# Mutations at a nanobody interface with a ribbon-helix-helix protein

A helical aspartate stands out in the binding site of the target, a ribbon-helix-helix domain-containing protein from Sneathiella. Set beside a hydrophobic patch, it hydrogen-bonds to the CDR2 backbone of the starting nanobody. All structures and outcomes here are computed rather than measured, and real binding may differ.

Target sequence: MTQLSQTLVNRNISVIDPVSGQTHRTSIRLEEIEWAALRDICARENMSINEFCCKADRDERRREHSRTSRIRSAILDHYLNQNRKLDS

Starting nanobody: EVQLLESGGGEVQPGGSLRLSCAASGFTISRYVMSWYRQAPGKQREWVSYILMGGAKVYAESVKGRFTISRDNAKNTLYLQMSSLRAEDTAVYYCAKSDPGDILNKRSPSRFVWGQGTLVTVKP

Predicted structure:
């Protein structure tokens, strides 16, 4: 079964440098479904995409991973934790 | 006891429209990723559209602008409104239920819950 999630979409986001506390812009590239999931989470949690991405970017457990990888992991963690709550 | 039942398929002329329905039981559709797939004779099953828990929608390029996914949470029913139909849209259409983690991690579709399908035929 062939997936059509190969369409990659670039978007500029603002993240906070943890050392300086200053905001800087960066570009991240995610698949269309990943952007849709991010929009879905942010709408449900009443937060901006920048807020979600900044939170994911500060994940010290994955500091050796790329920013994009940390954001993808945060999206997945959100849905896995949500499923755990529904099961309990 | 989780079940999906598609309906609304049939024959249609090119340029015509159909609305497919997928009645779900045993679970609440707004808590899962709901999707449409299709399988033409001799072809692999291909993805058509997703609708996520908060309502975000994603479409395959081949159907953008022509198909609309939607749901009615009160009726626990998923829909696919198809318009401007073409011969290449001829296929058995399936609805599916999946966990969002399975979609994001590109897990095998064998983990999804599938309906039995409804046949759409667009006459040449």
């Amino acid at each position: 079964m062939t997936q059509l999630s190969q369409t990659l979409v670039n978007r500029n986001i603002s993240v906070i440098d943890p050392v300086s506390g200053q905001t800087h812009r960066t570009s991240i590239r995610l698949e269309e479904i990943e952007w849709a999931a991010l929009r879905d989470i942010c709408a449900r949690e009443n937060m901006s995409i920048n807020e979600f991405c900044c939170k994911a970017d500060r994940d010290e457990r994955r500091r050796e991973h790329s920013r994009t990888s940390r954001i993808r992991s945060a999206i997945l963690d959100h849905y896995l934790n949500q499923n755990r709550k529904l099961d309990s | 006891e989780v079940q999906l039942l598609e309906s609304g398929g049939g024959e249609v002329q090119p340029g015509g429209s159909l609305r497919l329905s997928c009645a779900a039981s045993g679970f609440t559709i707004s808590r899962y990723v709901m999707s449409w797939y299709r399988q033409a004779p001799g072809k692999q099953r291909e993805w058509v559209s997703y609708i996520l828990m908060g309502g975000a929608k994603v479409y395959a390029e081949s159907v953008k602008g022509r198909f609309t996914i939607s749901r009615d949470n009160a009726k626990n029913t998923l829909y696919l409104q198809m318009s401007s139909l073409r011969a290449e849209d001829t296929a058995v259409y399936y609805c599916a239920k999946s966990d969002p983690g399975d979609i994001l991690n590109k897990r095998s579709p064998s983990r999804f819950v599938w309906g039995q399908g409804t046949l759409v035929t667009v006459k040449p």

Numbering is sequential along each chain and follows no antibody scheme. Every mutation is in the nanobody, and each mutant is built on and compared with the reference, the best design so far.

## M53→K

M53 in CDR2, which rests against target Y79, becomes lysine. Predicted binding is weaker. The mutant cannot be placed reliably, but a charged side chain plausibly suits this aromatic neighbour less than methionine does.

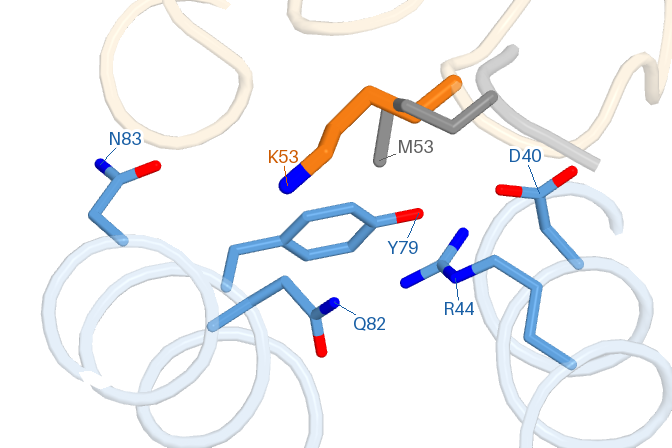
M53→K near target D40, R44 and Y79, with the old side chain gray, the new one orange and target residues blue. Only one of the repeated predictions is pictured each time, with dashes for its possible hydrogen bonds; only those that persist from model to model count as bonds in the text.

## G54→R

Arginine replaces G54, a CDR2 residue whose backbone hydrogen-bonds to target D40. The mutation is predicted to be neutral, and glycine stays. R54 keeps the bond and lies against target D40 and R44, where repulsion between the arginines may cancel the added packing.

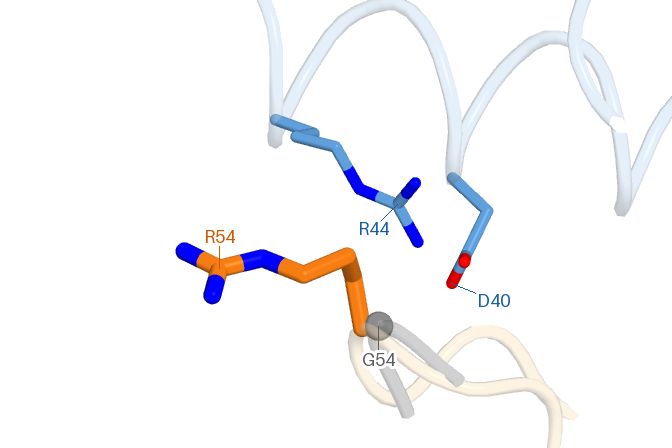
G54→R beside target D40 and R44.

## V58→K

V58 in CDR2 touches target E32 and I33 and is changed to lysine. Computed binding goes down sharply, and no dependable complex emerges. Despite the nearby glutamate, the position probably needs a compact nonpolar group against target I33.

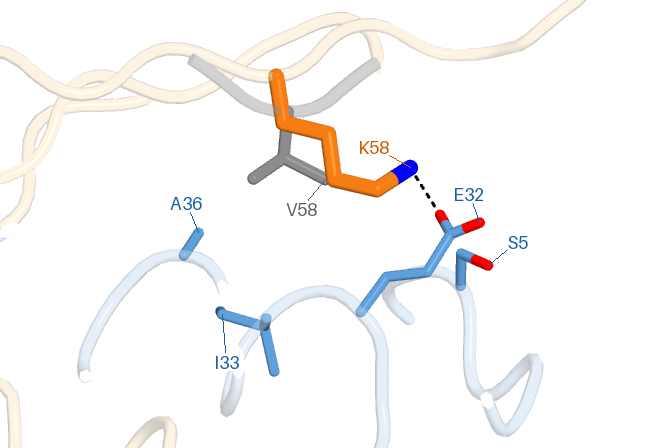
V58→K with target E32, I33 and A36.

## N105→L

In CDR3, leucine replaces N105, which contacts target L76. The mutant is a better predicted binder and becomes the reference. L105 meets the same leucine, probably a better match for hydrocarbon than for a short polar amide. Elsewhere, nanobody Y50 gains contact with target L4, while nanobody L104 loses target E34.

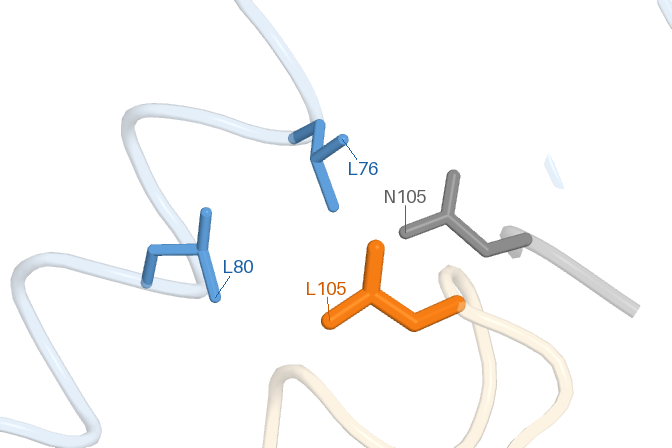
N105→L next to target L76 and L80.

## Y32→I and M53→W

Y32 in CDR1, touching target L86, becomes isoleucine. M53 becomes tryptophan; in this reference the methionine contacts target R44 and Y79 and bonds to target D40 through its backbone. Together the mutations are predicted to be harmful.

I32 has no stable partner, and W53 adds target Q82 but gives up the hydrogen bond. Nanobody R45 and P109 also part from target M1. This mutant alone cannot apportion the loss.

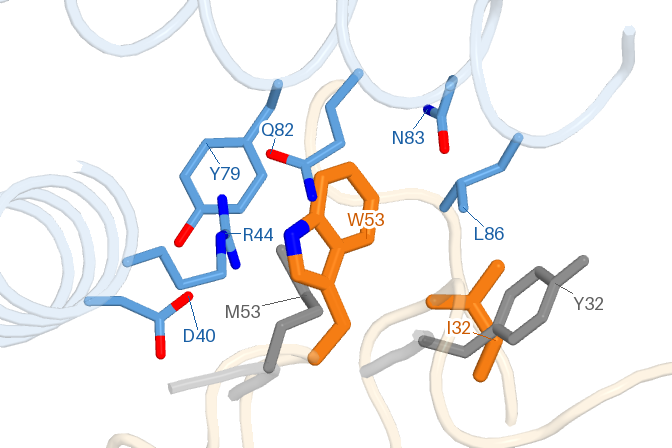
Y32→I and M53→W with target D40, R44, Y79, Q82 and L86.

## M53→W

Tryptophan now replaces M53 on its own, amid target D40, R44 and Y79. The result is a poorer predicted binder. The ring lies along target Y79, Q82, N83 and L86, without the D40 bond or the R44 contact. Its bulk may draw the loop away from the aspartate, at a cost that the new packing does not repay.

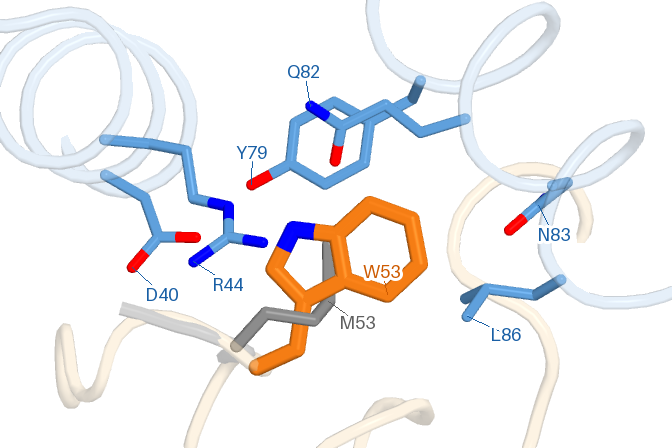
M53→W among target D40, R44, Y79, Q82, N83 and L86.

## R31→K and L52→I

Lysine replaces R31 in CDR1, which touches target L86, and isoleucine replaces L52 in CDR2, which covers target A36, A37 and D40. Predicted binding is much weaker, and the binding mode is uncertain. Isoleucine branches closer to the backbone and may fit badly against the helix, although neither mutation is isolated here.

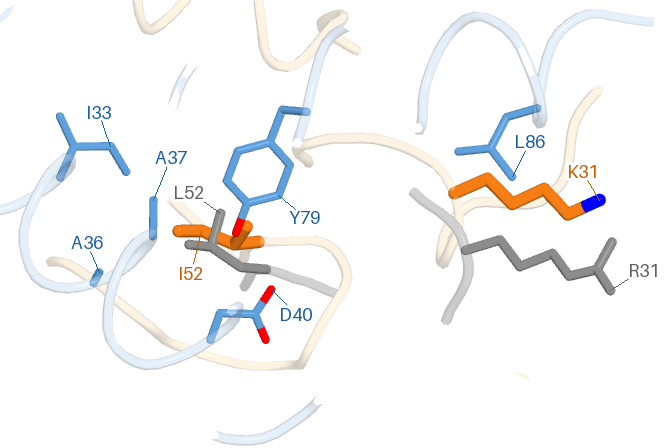
R31→K and L52→I with target A36, A37, D40 and L86.

## Y32→V and L52→N

Y32, against target L86, becomes valine, while L52, over target A36, A37 and D40, becomes asparagine. The pair is predicted to be strongly deleterious. There is no trustworthy structure to inspect, but an amide would be a poor cover for the alanines. Both mutants lacking L52 fare badly, which suggests, without proving, that the leucine matters.

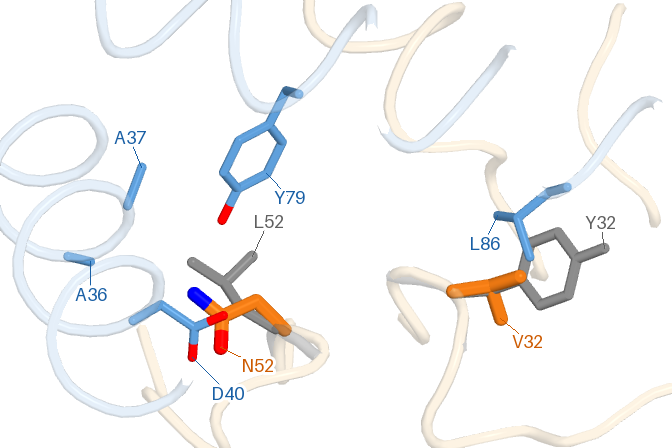
Y32→V and L52→N, overlaid on the reference pose, near target A36, A37, D40 and L86.

## G54→M

Methionine takes the place of G54, whose only contact is its backbone bond to target D40. Computed binding goes up, and M54 joins L105 in the reference. The bond survives, and the side chain settles on target D40, A43 and R44, while nanobody R31 slips from target L86. Methionine seems to supply the packing that arginine offers without the repelling charge.

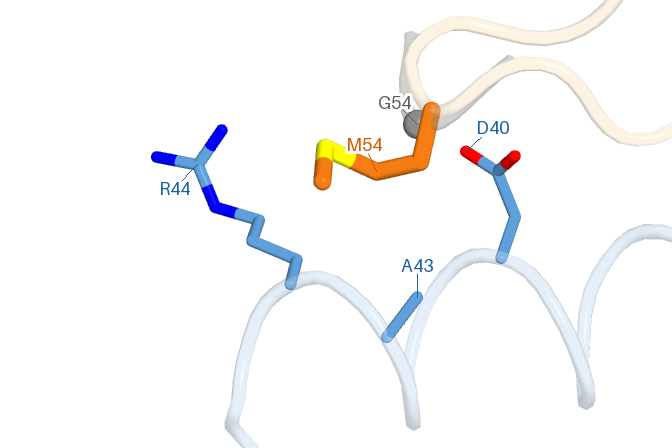
G54→M with target D40, A43 and R44.

## M54→N

M54, lying across target D40, A43 and R44, is exchanged for asparagine. This mutant is a far poorer predicted binder, with no well-defined placement. Lost nonpolar packing may contribute, but does not explain why glycine is tolerated here.

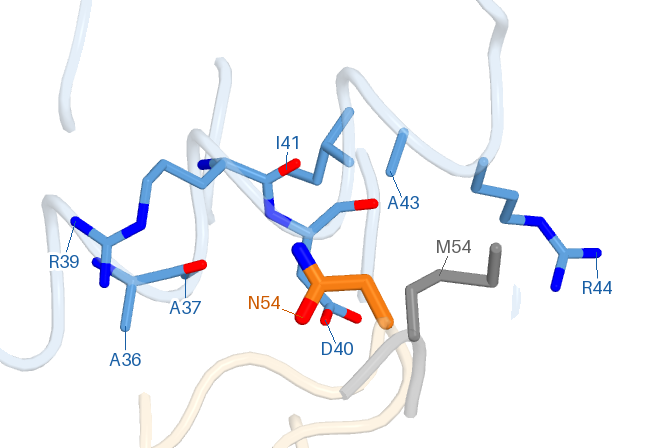
M54→N, overlaid on the reference pose, near target D40, A43 and R44.

## V58→A and K106→P

Alanine replaces V58, which contacts target I33, and proline replaces K106 in CDR3, which forms a salt bridge with target E31. Computed binding falls steeply.

A58 only grazes target E32, I33 and A36, and P106 makes no lasting contact. Nanobody R31 and Y32 pick up target L86, and nanobody W47 reaches target S5. Reduced packing, the missing salt bridge or proline's constraint on the loop could each be responsible.

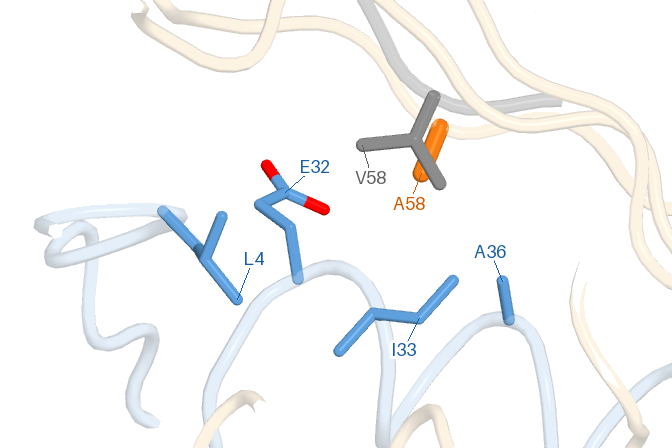
V58→A near target E32, I33 and A36.

## G55→T and L105→R

G55 in CDR2, backbone-bonded to target D40, becomes threonine, and L105, against target L76, becomes arginine. Predicted binding is essentially unchanged, so the reference stands. Both contacts persist. Arginine's long aliphatic stem may stand in for leucine as the shorter asparagine cannot, though the two mutations could also offset each other.

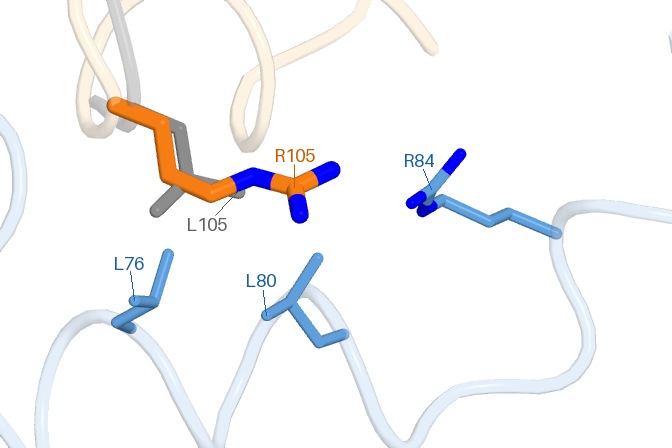
L105→R with target L76, L80 and R84.

## R31→H

Histidine replaces R31, which in this reference only brushes target L86. The change is predicted to be harmless but is not retained. H31 has no consistent partner, suggesting that this CDR1 position contributes little.

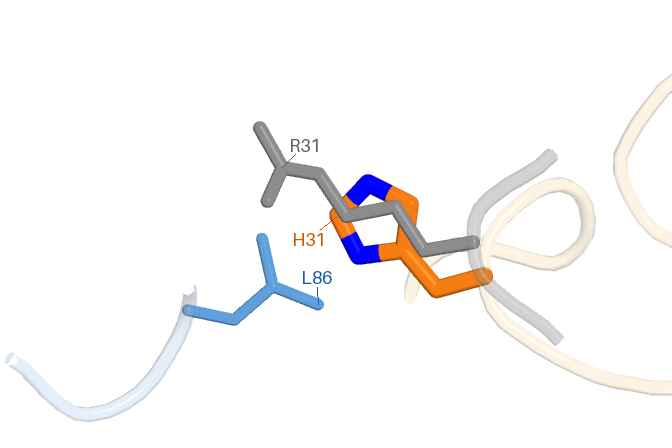
R31→H near target L86.

## Y50→A

Y50 in CDR2, in contact with target L4 and I33, is cut back to alanine. Computed binding holds level, and the reference keeps tyrosine. A50 loses those contacts, but nanobody W47 meets target S5 and nanobody I103 meets target L4, which may compensate.

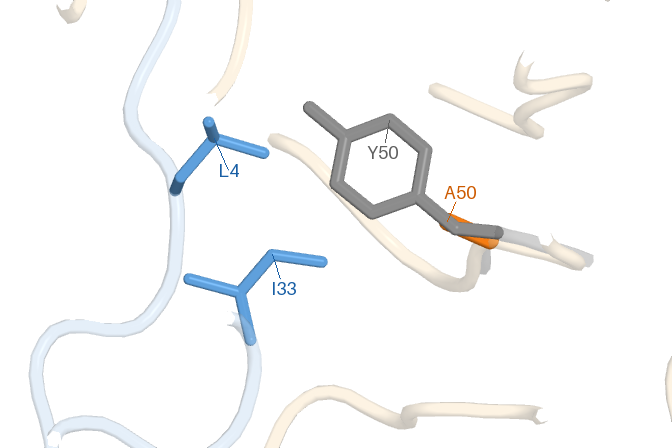
Y50→A with target L4 and I33.

## K106→H

K106, the salt-bridge partner of target E31, becomes histidine. The mutant is an equivalent predicted binder and is not carried forward. H106 hydrogen-bonds to the same glutamate, so a polar partner may suffice without a full charge.

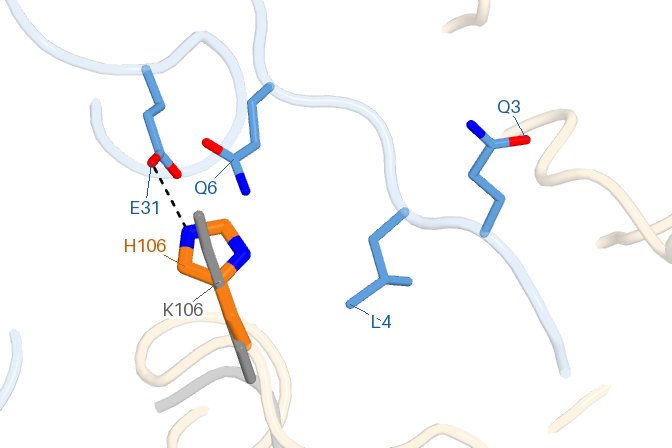
K106→H beside target E31.

## Y50→W

Tryptophan enlarges the ring of Y50, which lies against target L4 and I33. The effect is predicted to be neutral, and tyrosine again remains. W50 keeps only the I33 contact. With both alanine and tryptophan accepted, size appears to matter little here.

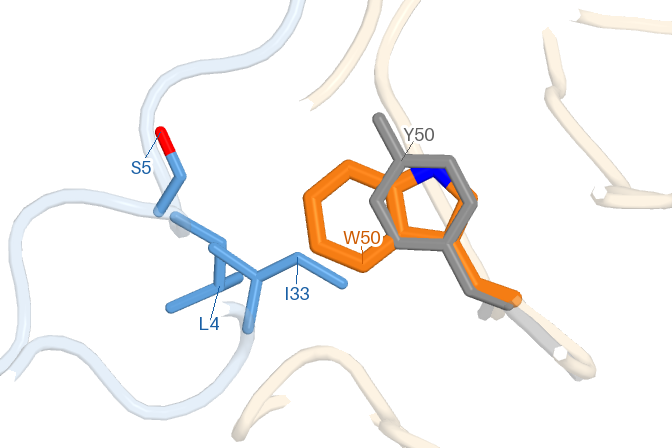
Y50→W near target L4, S5 and I33.

## P100→I and G101→L

In CDR3, isoleucine replaces P100, which rests on target Y79, and leucine replaces G101, which skims target L76, Y79 and N83. Predicted binding is stronger, and both mutations enter the reference.

I100 keeps the tyrosine contact, while L101 sits against target Y79 and L80. Fuller coverage of this hydrophobic helix face is the likely reason, although the gain cannot be assigned to either mutation alone.

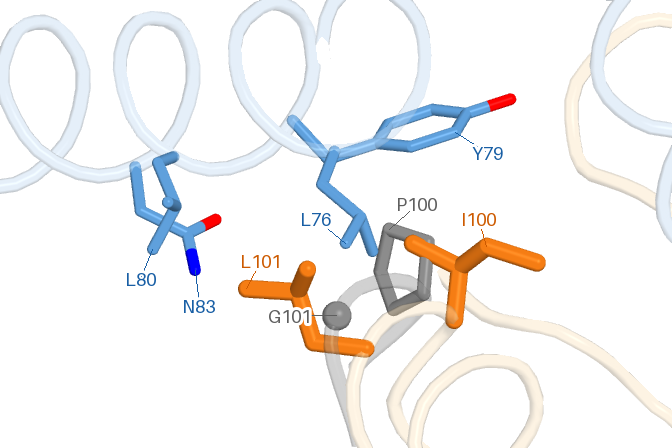
P100→I and G101→L with target L76, Y79, L80 and N83.

## M53→K and K106→R

M53, touching target Y79 and backbone-bonded to target D40, becomes lysine, while K106, paired with target E31, becomes arginine. Computed binding goes down.

R106 preserves the salt bridge, and nanobody P109 gains target M1. K53 keeps the backbone bond but leaves the tyrosine. That loss is the likelier cause, since M53→K alone is also predicted to harm the starting design.

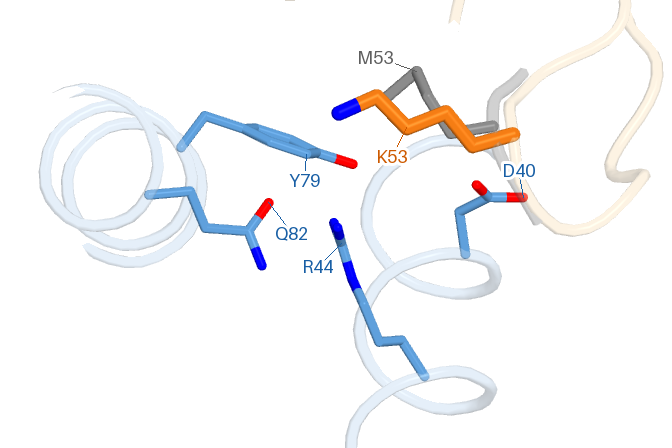
M53→K near target D40, R44, Y79 and Q82.

## The resulting design and what the target favors

The best design of the series carries G54→M, P100→I, G101→L and N105→L. It is a far better predicted binder than the start, and its interface is modelled with confidence.

Final nanobody: EVQLLESGGGEVQPGGSLRLSCAASGFTISRYVMSWYRQAPGKQREWVSYILMMGAKVYAESVKGRFTISRDNAKNTLYLQMSSLRAEDTAVYYCAKSDILDILLKRSPSRFVWGQGTLVTVKP

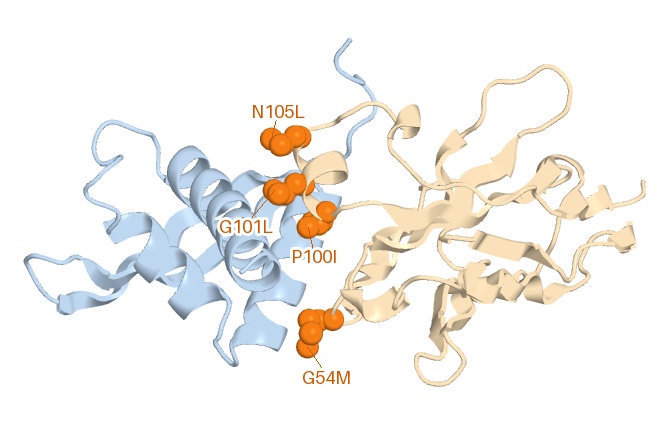
The final complex, with the target pale blue, the nanobody pale orange and side chains that differ from the start as orange spheres.

The predictions favor a CDR2 whose backbone, from position 53 to 56, hydrogen-bonds to target D40 amid nonpolar side chains. Methionine does best among the residues tried at 53, against target Y79, and at 54, against target A43 and R44. Nanobody V58 suits target I33, and nanobody L52 appears to suit target A36 and A37, though the evidence for L52 comes only from paired mutations.

In CDR3, they favor aliphatic side chains at 100, 101, 104 and 105 over target L76, Y79 and L80, with a positive or hydrogen-bonding residue at 106 facing target E31. Nanobody I103 on target I33 and a salt bridge from framework K64 to target E32 complete the modelled interface, but these residues, like L104, are untested. Nanobody positions 31 and 50 appear permissive.

The predictions disfavor lysine at nanobody positions 53 and 58, tryptophan at 53 and asparagine at 54. Less certainly, they argue against replacing L52 and against alanine at 58 or proline at 106.